Interviewer: A histidine sits in a loop of our target, a TlpA family protein disulfide reductase from unclassified Parabacteroides, just ahead of a helix. A 70-residue minibinder is set against both loop and helix.

The target: MRYTWFITLLTFSLFSCINEDDPNSGEMINYIHTGDKVPSFTVSDGAEGLFNSEEFLGKKSLLVLFSTTCEDCDRELPIVQRVWENLMDDPQYLVVAIARQQSKEVTDTYWNDEKRQFTIPKYIDPDRSIFNLFANSTIPRLYIINEEGIVTWMAIEKLHINADQLTALIQNTQ

The starting binder: QQLTPEERERQRREKREEYKEQMESNLQFIIFILELAAKGKASEKSIRVAAESYEDLLELMEEVEAEQQQ

A model of the two together, with the target as the first chain:
Amino acid sequence: MRYTWFITLLTFSLFSCINEDDPNSGEMINYIHTGDKVPSFTVSDGAEGLFNSEEFLGKKSLLVLFSTTCEDCDRELPIVQRVWENLMDDPQYLVVAIARQQSKEVTDTYWNDEKRQFTIPKYIDPDRSIFNLFANSTIPRLYIINEEGIVTWMAIEKLHINADQLTALIQNTQ
Amino acid sequence: QQLTPEERERQRREKREEYKEQMESNLQFIIFILELAAKGKASEKSIRVAAESYEDLLELMEEVEAEQQQ
Repeated sequence: MRYTWFITLLTFSLFSCINEDDPNSGEMINYIHTGDKVPSFTVSDGAEGLFNSEEFLGKKSLLVLFSTTCEDCDRELPIVQRVWENLMDDPQYLVVAIARQQSKEVTDTYWNDEKRQFTIPKYIDPDRSIFNLFANSTIPRLYIINEEGIVTWMAIEKLHINADQLTALIQNTQ
Repeated sequence: QQLTPEERERQRREKREEYKEQMESNLQFIIFILELAAKGKASEKSIRVAAESYEDLLELMEEVEAEQQQ
């Protein structure tokens, strides 16, 4: 009862902000939208590790497409690291980061830098073939994928929510 | 370095847009959790995160009000 009344007042006072959707990146084209099945792919970590998109099935997952030279990615990946730390001990969850047009060496250096020390499972997409399944441009990209392999939420370029909010979105994906 | 009047106005527009985007994202998250709660599907932890998001939204509203008074 209190939450219902609270939502109504909150929604009314911020209603004018709802129109600010940012699909307006010029020639950006999204091939994958909420409601779509995640594309089929296999991606390498640049060594012996492989990830297959079928591993999303039966799990609540976050997929992140990024680059090591991207300022927006520098801002958002620490949030993703926190989400991974929240979820990593529970096998029903998966967090995967894929580096667009980056080598293993560059990505490892970026991960292991003193200011980052990331542990998110990471893979490399040096020829951009994985990224191109999702869009023609614009990173970072974050996709929440439900247990049926369906994209249920996405963010492009800017996340605008914190790690606890993103964790809750993943945990509650249906 | 001092900003020109044009640079100062551009910064104000960018700041207002950022606040708007942050407020919208927080509101959409709160609404999502409250819809789950209405279905009996919201965990106590999720409700607590939504309450924190509400406090963040109030802070953003205060910052927007302060910015408009300058």

How does the starting design meet the site?

Designer: Every structure and outcome here is a computed prediction, untested by experiment. On the binder's first helix, Glu18 forms a salt bridge with target Lys158, while Glu21 and Ser25 meet that histidine, His160. Binder Asn26, Phe29, Phe32 and Leu36 continue along the target's helix, from Gln165 to Asn172. The binder's second helix adds Ser46, Val49 and Ser53. Each candidate is made from the best design so far, the incumbent, and compared with it.

Interviewer: The mutations are all in the binder, beginning with K20E+M23I+S25I. How does that fare?

Designer: It ranks higher and becomes the incumbent. Where Ser25 touches only target His160, the larger, nonpolar Ile25 also reaches target Phe12. The binder repositions, bringing its Glu18 and Gln22 against His160 and letting its Asn26 hydrogen-bond to that residue's backbone. Positions 20 and 23 make no lasting contact before or after. A snugger fit around the histidine may explain the gain, but no single mutation can be credited.

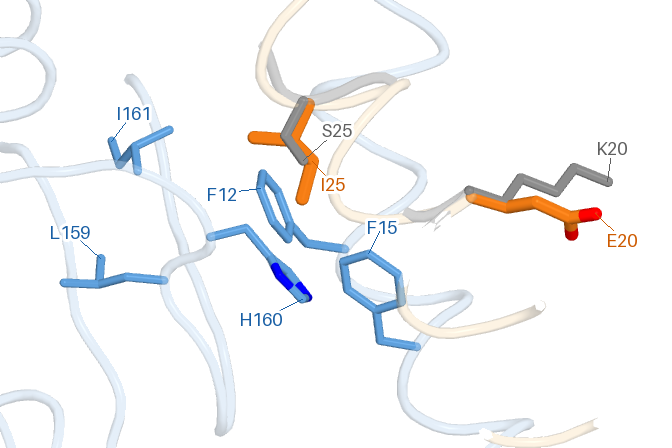
S25I and K20E near target Phe12 and His160, with old side chains gray, new ones orange and target residues blue. Each close-up shows one of several predicted models, with close polar atoms joined by dashes; a bond that most other predictions lack is treated as absent in the text.

Interviewer: What about E18D+Q22E?

Designer: This candidate ranks higher too, so both mutations carry forward. Asp18, a carbon shorter than glutamate, keeps the salt bridge to target Lys158 and, as the binder resettles, hydrogen-bonds to His160 instead of merely resting against it. Glu22 lies against His160 as the glutamine does. Carboxylates plausibly suit a loop offering a positive lysine and a ring that can donate hydrogen bonds.

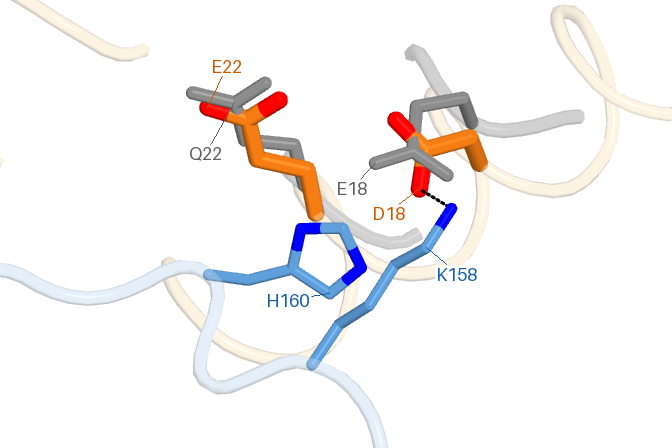
E18D and Q22E beside target Lys158 and His160.

Interviewer: And I25F+L27A+S46Q?

Designer: It ranks far lower. Phe25 reaches beyond target His160 to Trp153 and Ala155, and Gln46 adds a hydrogen bond to target Gln171 alongside the serine's bond to Asn172. But the binder moves, and its Asp18 loses the bond to His160. Position 27 stays clear of the target as either leucine or alanine.

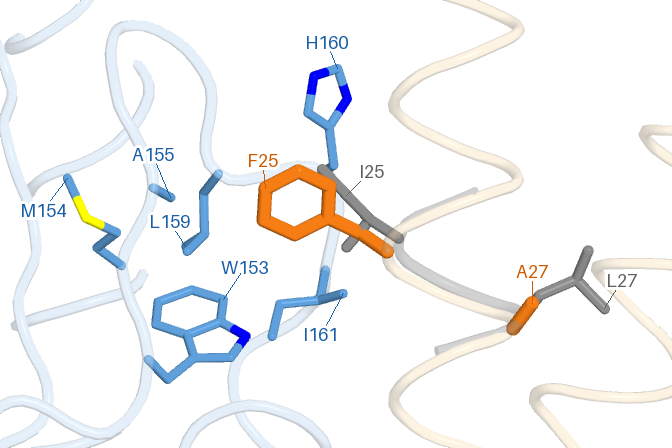
I25F and L27A, with target Trp153, Ala155 and His160.

Interviewer: What does I25F+S46Q do by itself?

Designer: It ranks lower, though less severely, with the same new contacts and the same lost Asp18 bond. The comparison suggests that L27A adds a cost of its own, perhaps because Leu27 supports the binder's fold.

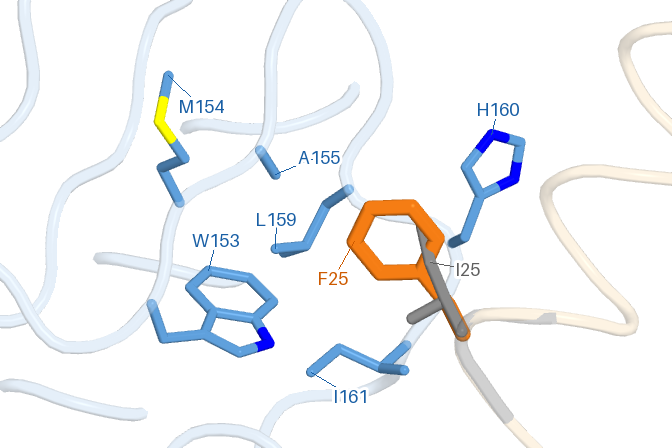
I25F among target Trp153, Ala155 and His160.

Interviewer: Suppose it is I25F+I30V+S46Q.

Designer: Again the candidate ranks lower. Phe25 makes the same contacts, Gln46 also leans on target Ala168, and Asp18 still lets go of His160. Trimming Ile30 to valine, which like isoleucine has no lasting target contact, makes little evident difference.

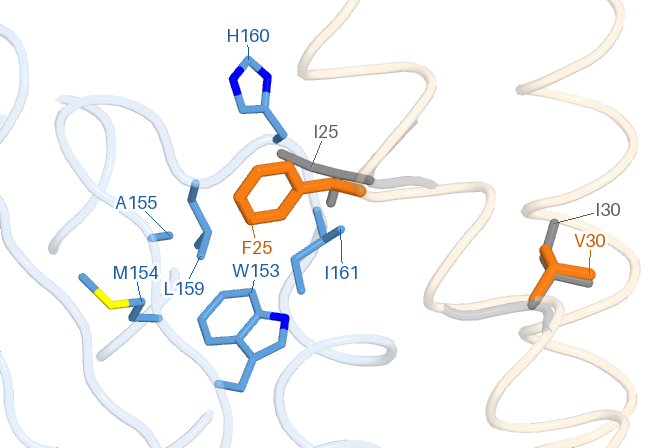
I25F and I30V, with target Trp153, Ala155 and His160.

Interviewer: How about E20Y+I25F?

Designer: That also ranks lower. Position 20 remains off the interface, while Phe25 touches target Trp153, His160 and Ile161. The binder stays put and Ser46 is intact, yet the Asp18 bond to His160 disappears. Every Phe25 candidate loses it, so I infer that the bulky ring disturbs the arrangement around the histidine, despite touching more of the target.

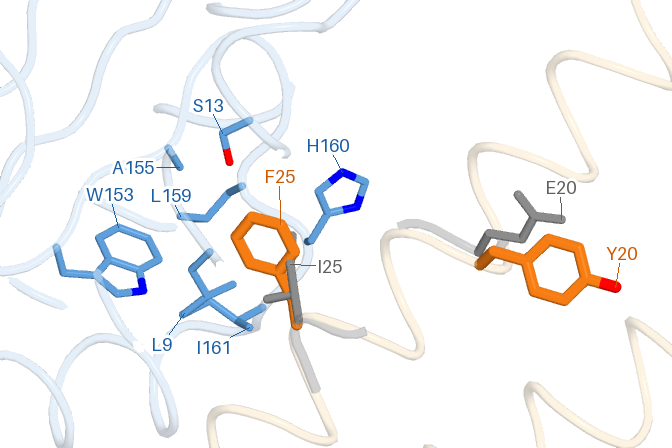
I25F and E20Y, with target Trp153, His160 and Ile161.

Interviewer: Where does E21L+V49T+S53H land?

Designer: It ranks far lower, and the binder cannot be placed reliably. In the incumbent, Glu21 hydrogen-bonds to target His160, Val49 rests on target Asp164 and Gln165, and Ser53 bonds to Gln165. Leucine's side chain cannot hydrogen-bond, threonine is more polar than valine, and histidine is much larger than serine. Any of these could be responsible.

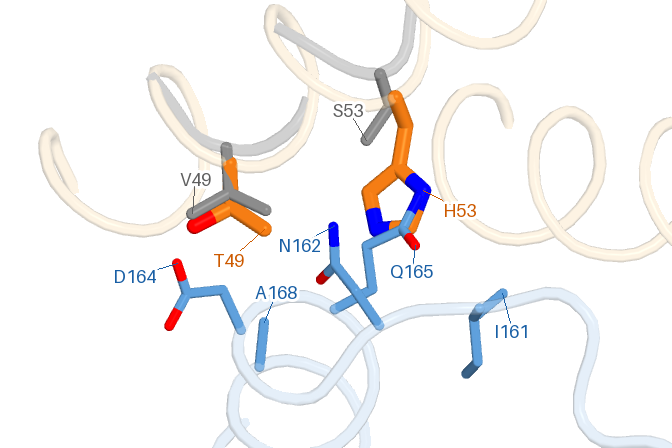
V49T and S53H laid onto the incumbent's pose, near target Asp164 and Gln165.

Interviewer: What happens with F32N+L36K+V49H?

Designer: This one ranks far lower as well, with no dependable placement. The incumbent's Phe32 covers target Leu169 and Asn172, its Leu36 meets Asn172, and its Val49 sits against the start of the same helix. Making them all polar probably removes much of the nonpolar surface facing that helix.

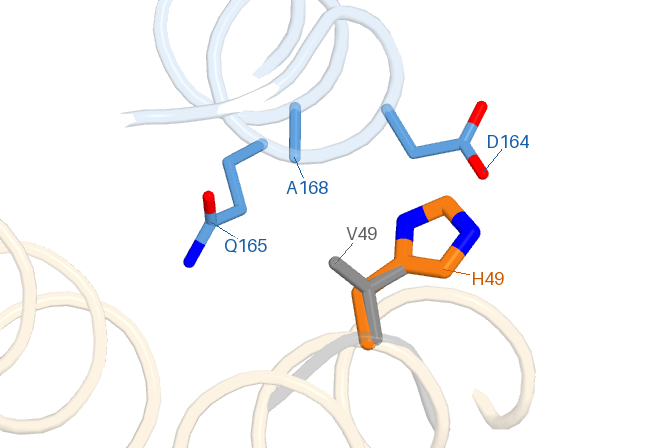
V49H laid onto the incumbent's pose, by target Asp164, Gln165 and Ala168.

Interviewer: And E21Q+L36F?

Designer: The pair ranks far lower. In an altered pose, Gln21 only grazes target His160, where glutamate makes a hydrogen bond. Phe36 keeps the leucine's contact with target Asn172 and extends to Gln174. Losing the carboxylate may matter, but so may the added bulk at the other end of the interface.

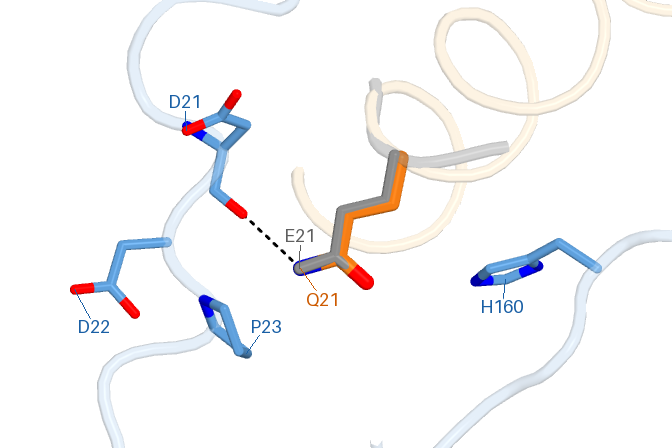
E21Q with target His160 and the target's own Asp21, Asp22 and Pro23.

Interviewer: Take L36Y+S46L.

Designer: It ranks far lower, and no trustworthy arrangement emerges. Both original residues meet target Asn172, Leu36 by packing and Ser46 through a hydrogen bond. Leucine at 46 has no hydroxyl to make that bond, and enlarging both side chains may crowd the asparagine.

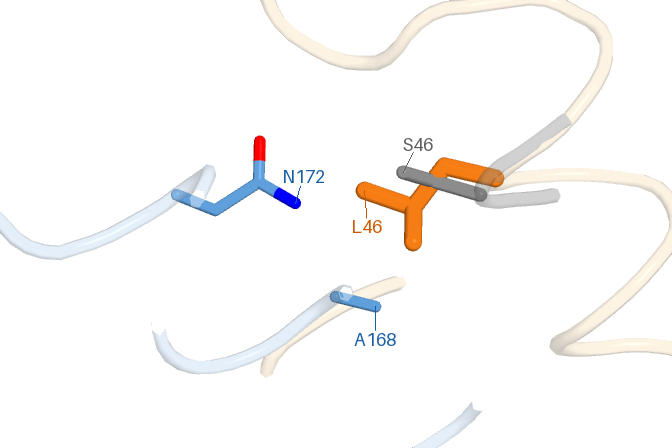
S46L laid onto the incumbent's pose, beside target Ala168 and Asn172.

Interviewer: What of E22R+S53T?

Designer: The candidate ranks lower. Arg22 still lies against target His160, and Thr53 preserves the serine's hydrogen bond to target Gln165. However, the binder shifts, its Ile25 picking up target Ile161 while its Asp18 loses the His160 bond. That loss may account for the drop.

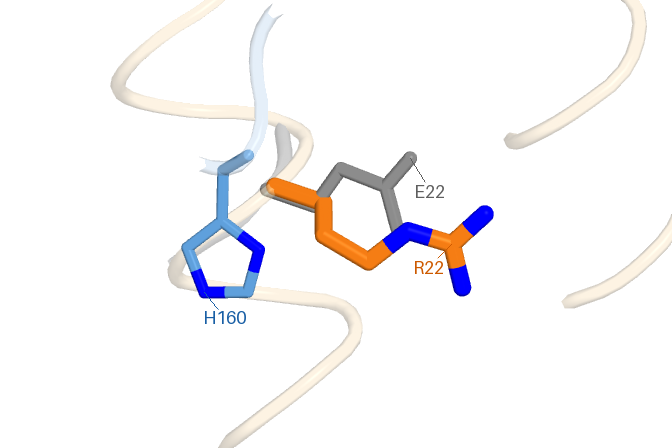
E22R next to target His160.

Interviewer: And Y19D+E22R+F32Y?

Designer: It ranks about level, so the incumbent stays. Position 19 makes no lasting contact either way, and Arg22 again rests on target His160, this time with the Asp18 bond surviving a change of pose. Tyr32 keeps its ring on target Leu169 and trades packing against Asn172 for a hydrogen bond to its backbone. Position 22 evidently need not be acidic, at least in this company.

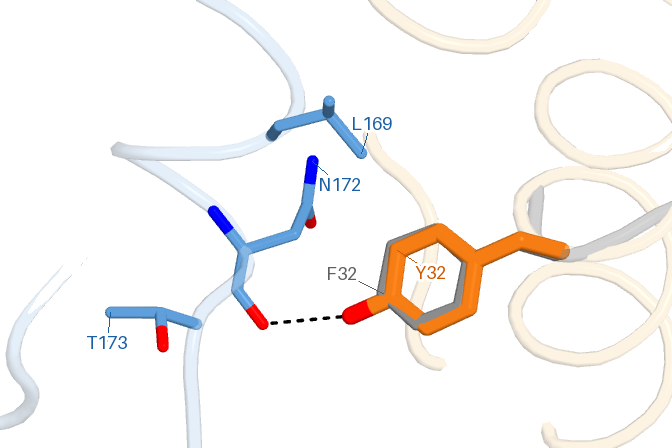
F32Y beside target Leu169 and Asn172.

Interviewer: How does F29I+F32M compare?

Designer: It ranks far lower. Ile29 keeps target Gln165 and Leu169 but exchanges Ala168 for Ile161, while Met32 touches the same residues as the phenylalanine. The binder settles differently, gaining contact between its Ile25 and target Ile161, and hydrogen bonds from its Glu52 and Asp56 to target Asn162 and Gln165. It loses the bonds from Asp18 and Asn26 to His160 and from Ser46 to Asn172. The broad, rigid rings may be what holds it in register.

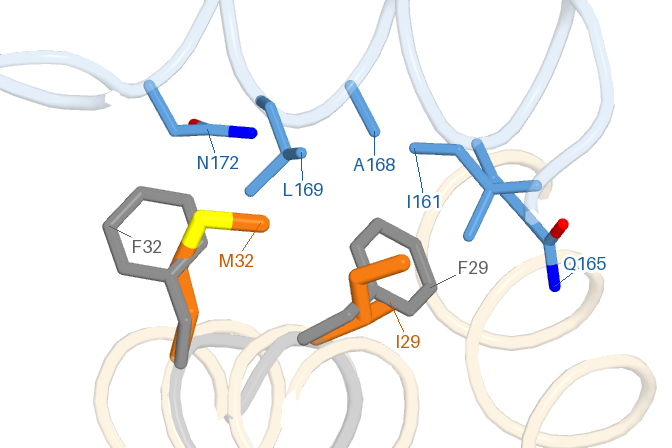
F29I and F32M against target Ile161, Gln165, Ala168, Leu169 and Asn172.

Interviewer: What about E21Y+E22Q?

Designer: That ranks far lower. Tyr21 lies against target His160 without the glutamate's hydrogen bond, and binder Ile25 slips from His160 to Ile161 as the pose changes. Gln22 keeps its contact and is already present in the first candidate, so I suspect the tyrosine more.

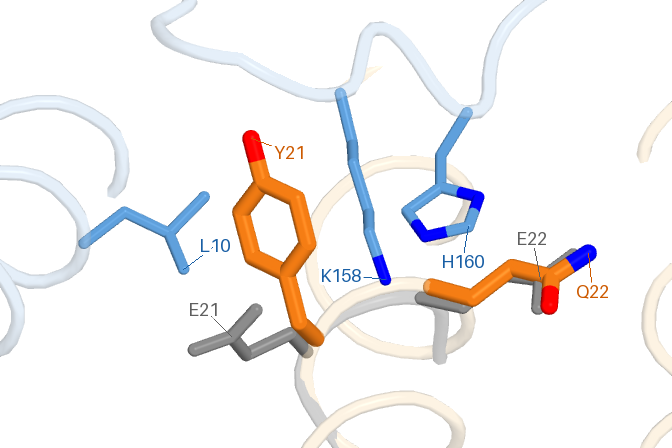
E21Y and E22Q near target Lys158 and His160.

Interviewer: Consider E22P+N26M+L36V.

Designer: The set ranks far lower. Met26 merely brushes target Gln165, whereas the asparagine hydrogen-bonds to both Gln165 and the His160 backbone. Pro22 and Val36 keep their contacts with His160 and Asn172, but proline tends to distort a helix. Binder Asp18 loses both its salt bridge and its hydrogen bond, and binder Glu17 coming against target Lys158 apparently cannot compensate.

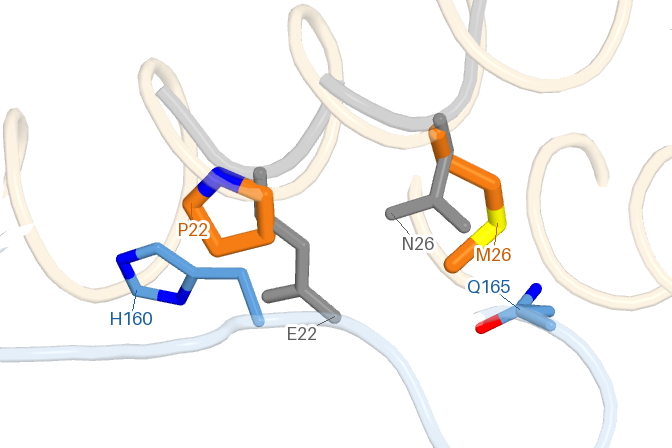
N26M and E22P by target His160 and Gln165.

Interviewer: And E22D+I33L?

Designer: It ranks far lower, conservative though both mutations are. Asp22 adds a hydrogen bond to its contact with target His160, but the binder moves and Asp18 loses its own, so the two may compete. Position 33 only skims target Asn172 in either form. The contacts do not explain so large a fall.

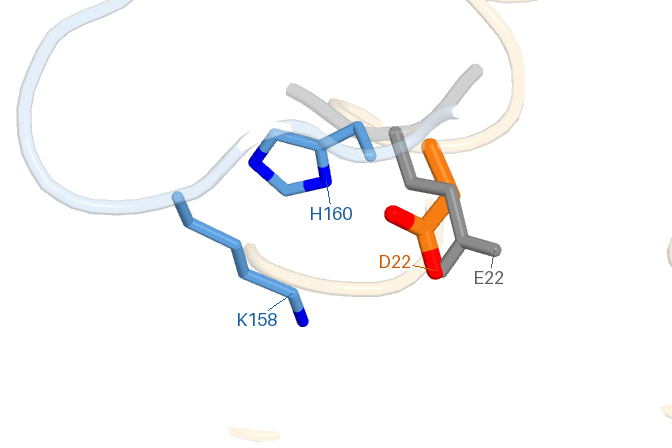
E22D with target Lys158 and His160.

Interviewer: How does E21K+F29D+L36Q do?

Designer: Far lower is where it ranks, with the binder's position left uncertain. Lys21 reverses the charge of a partner of target His160. Asp29 puts a carboxylate where phenylalanine covers target Gln165, Ala168 and Leu169, and Gln36 makes the contact with Asn172 polar. Each is a plausible mismatch.

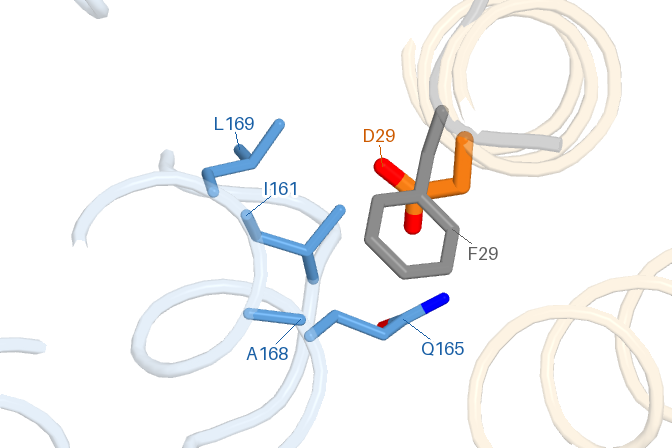
F29D laid onto the incumbent's pose, facing target Gln165, Ala168 and Leu169.

Interviewer: What about F29L+K41L?

Designer: This ranks far lower, again without a reliable placement. Lys41, in a binder loop, hardly reaches target Asn172 in the incumbent, whereas Phe29 sits mid-interface. Nonpolar character alone may not replace that ring, though K41L could also unsettle the loop.

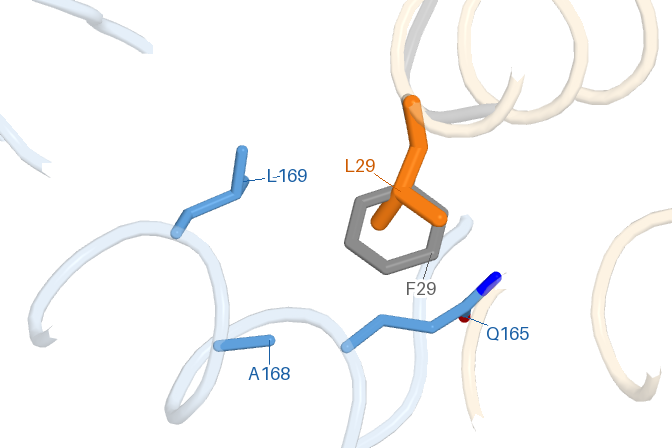
F29L laid onto the incumbent's pose, facing target Gln165, Ala168 and Leu169.

Interviewer: Which design comes out best overall?

Designer: The second candidate, carrying E18D+K20E+Q22E+M23I+S25I. It ranks higher than the start, and its interface is predicted with confidence.

Its sequence: QQLTPEERERQRREKREDYEEEIEINLQFIIFILELAAKGKASEKSIRVAAESYEDLLELMEEVEAEQQQ

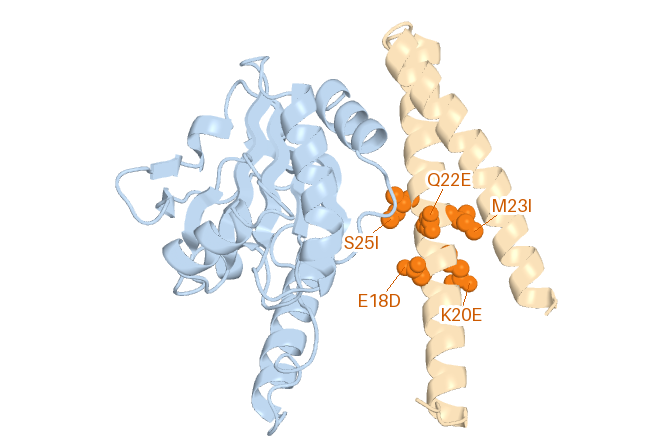
The final complex, with the target pale blue, the binder pale orange and side chains that differ from the start as orange spheres.

Interviewer: So what does this target want from a binder?

Designer: The predictions favor a close fit around target His160. On the binder, that means aspartate at 18 bridging Lys158 and His160, glutamate at 21 bonding to the histidine, and a medium-sized nonpolar residue, isoleucine, at 25. Position 22 rests against the histidine as glutamate, with some room for arginine. Asparagine at 26 ties the loop's backbone to target Gln165.

Along the target's helix, they favor phenylalanine at binder position 29 over Ala168 and Leu169, an aromatic ring at 32, and moderate nonpolar side chains at 36 and 49. Small hydroxyl residues at 46 and 53 supply hydrogen bonds to target Asn172 and Gln165.

Because the mutations come in groups, these preferences are inferences. They argue against phenylalanine at 25, losing the acid at 21 or the ring at 29, proline within the helix, and making the nonpolar face polar. They also warn against trading the bonds around His160 for extra contacts elsewhere.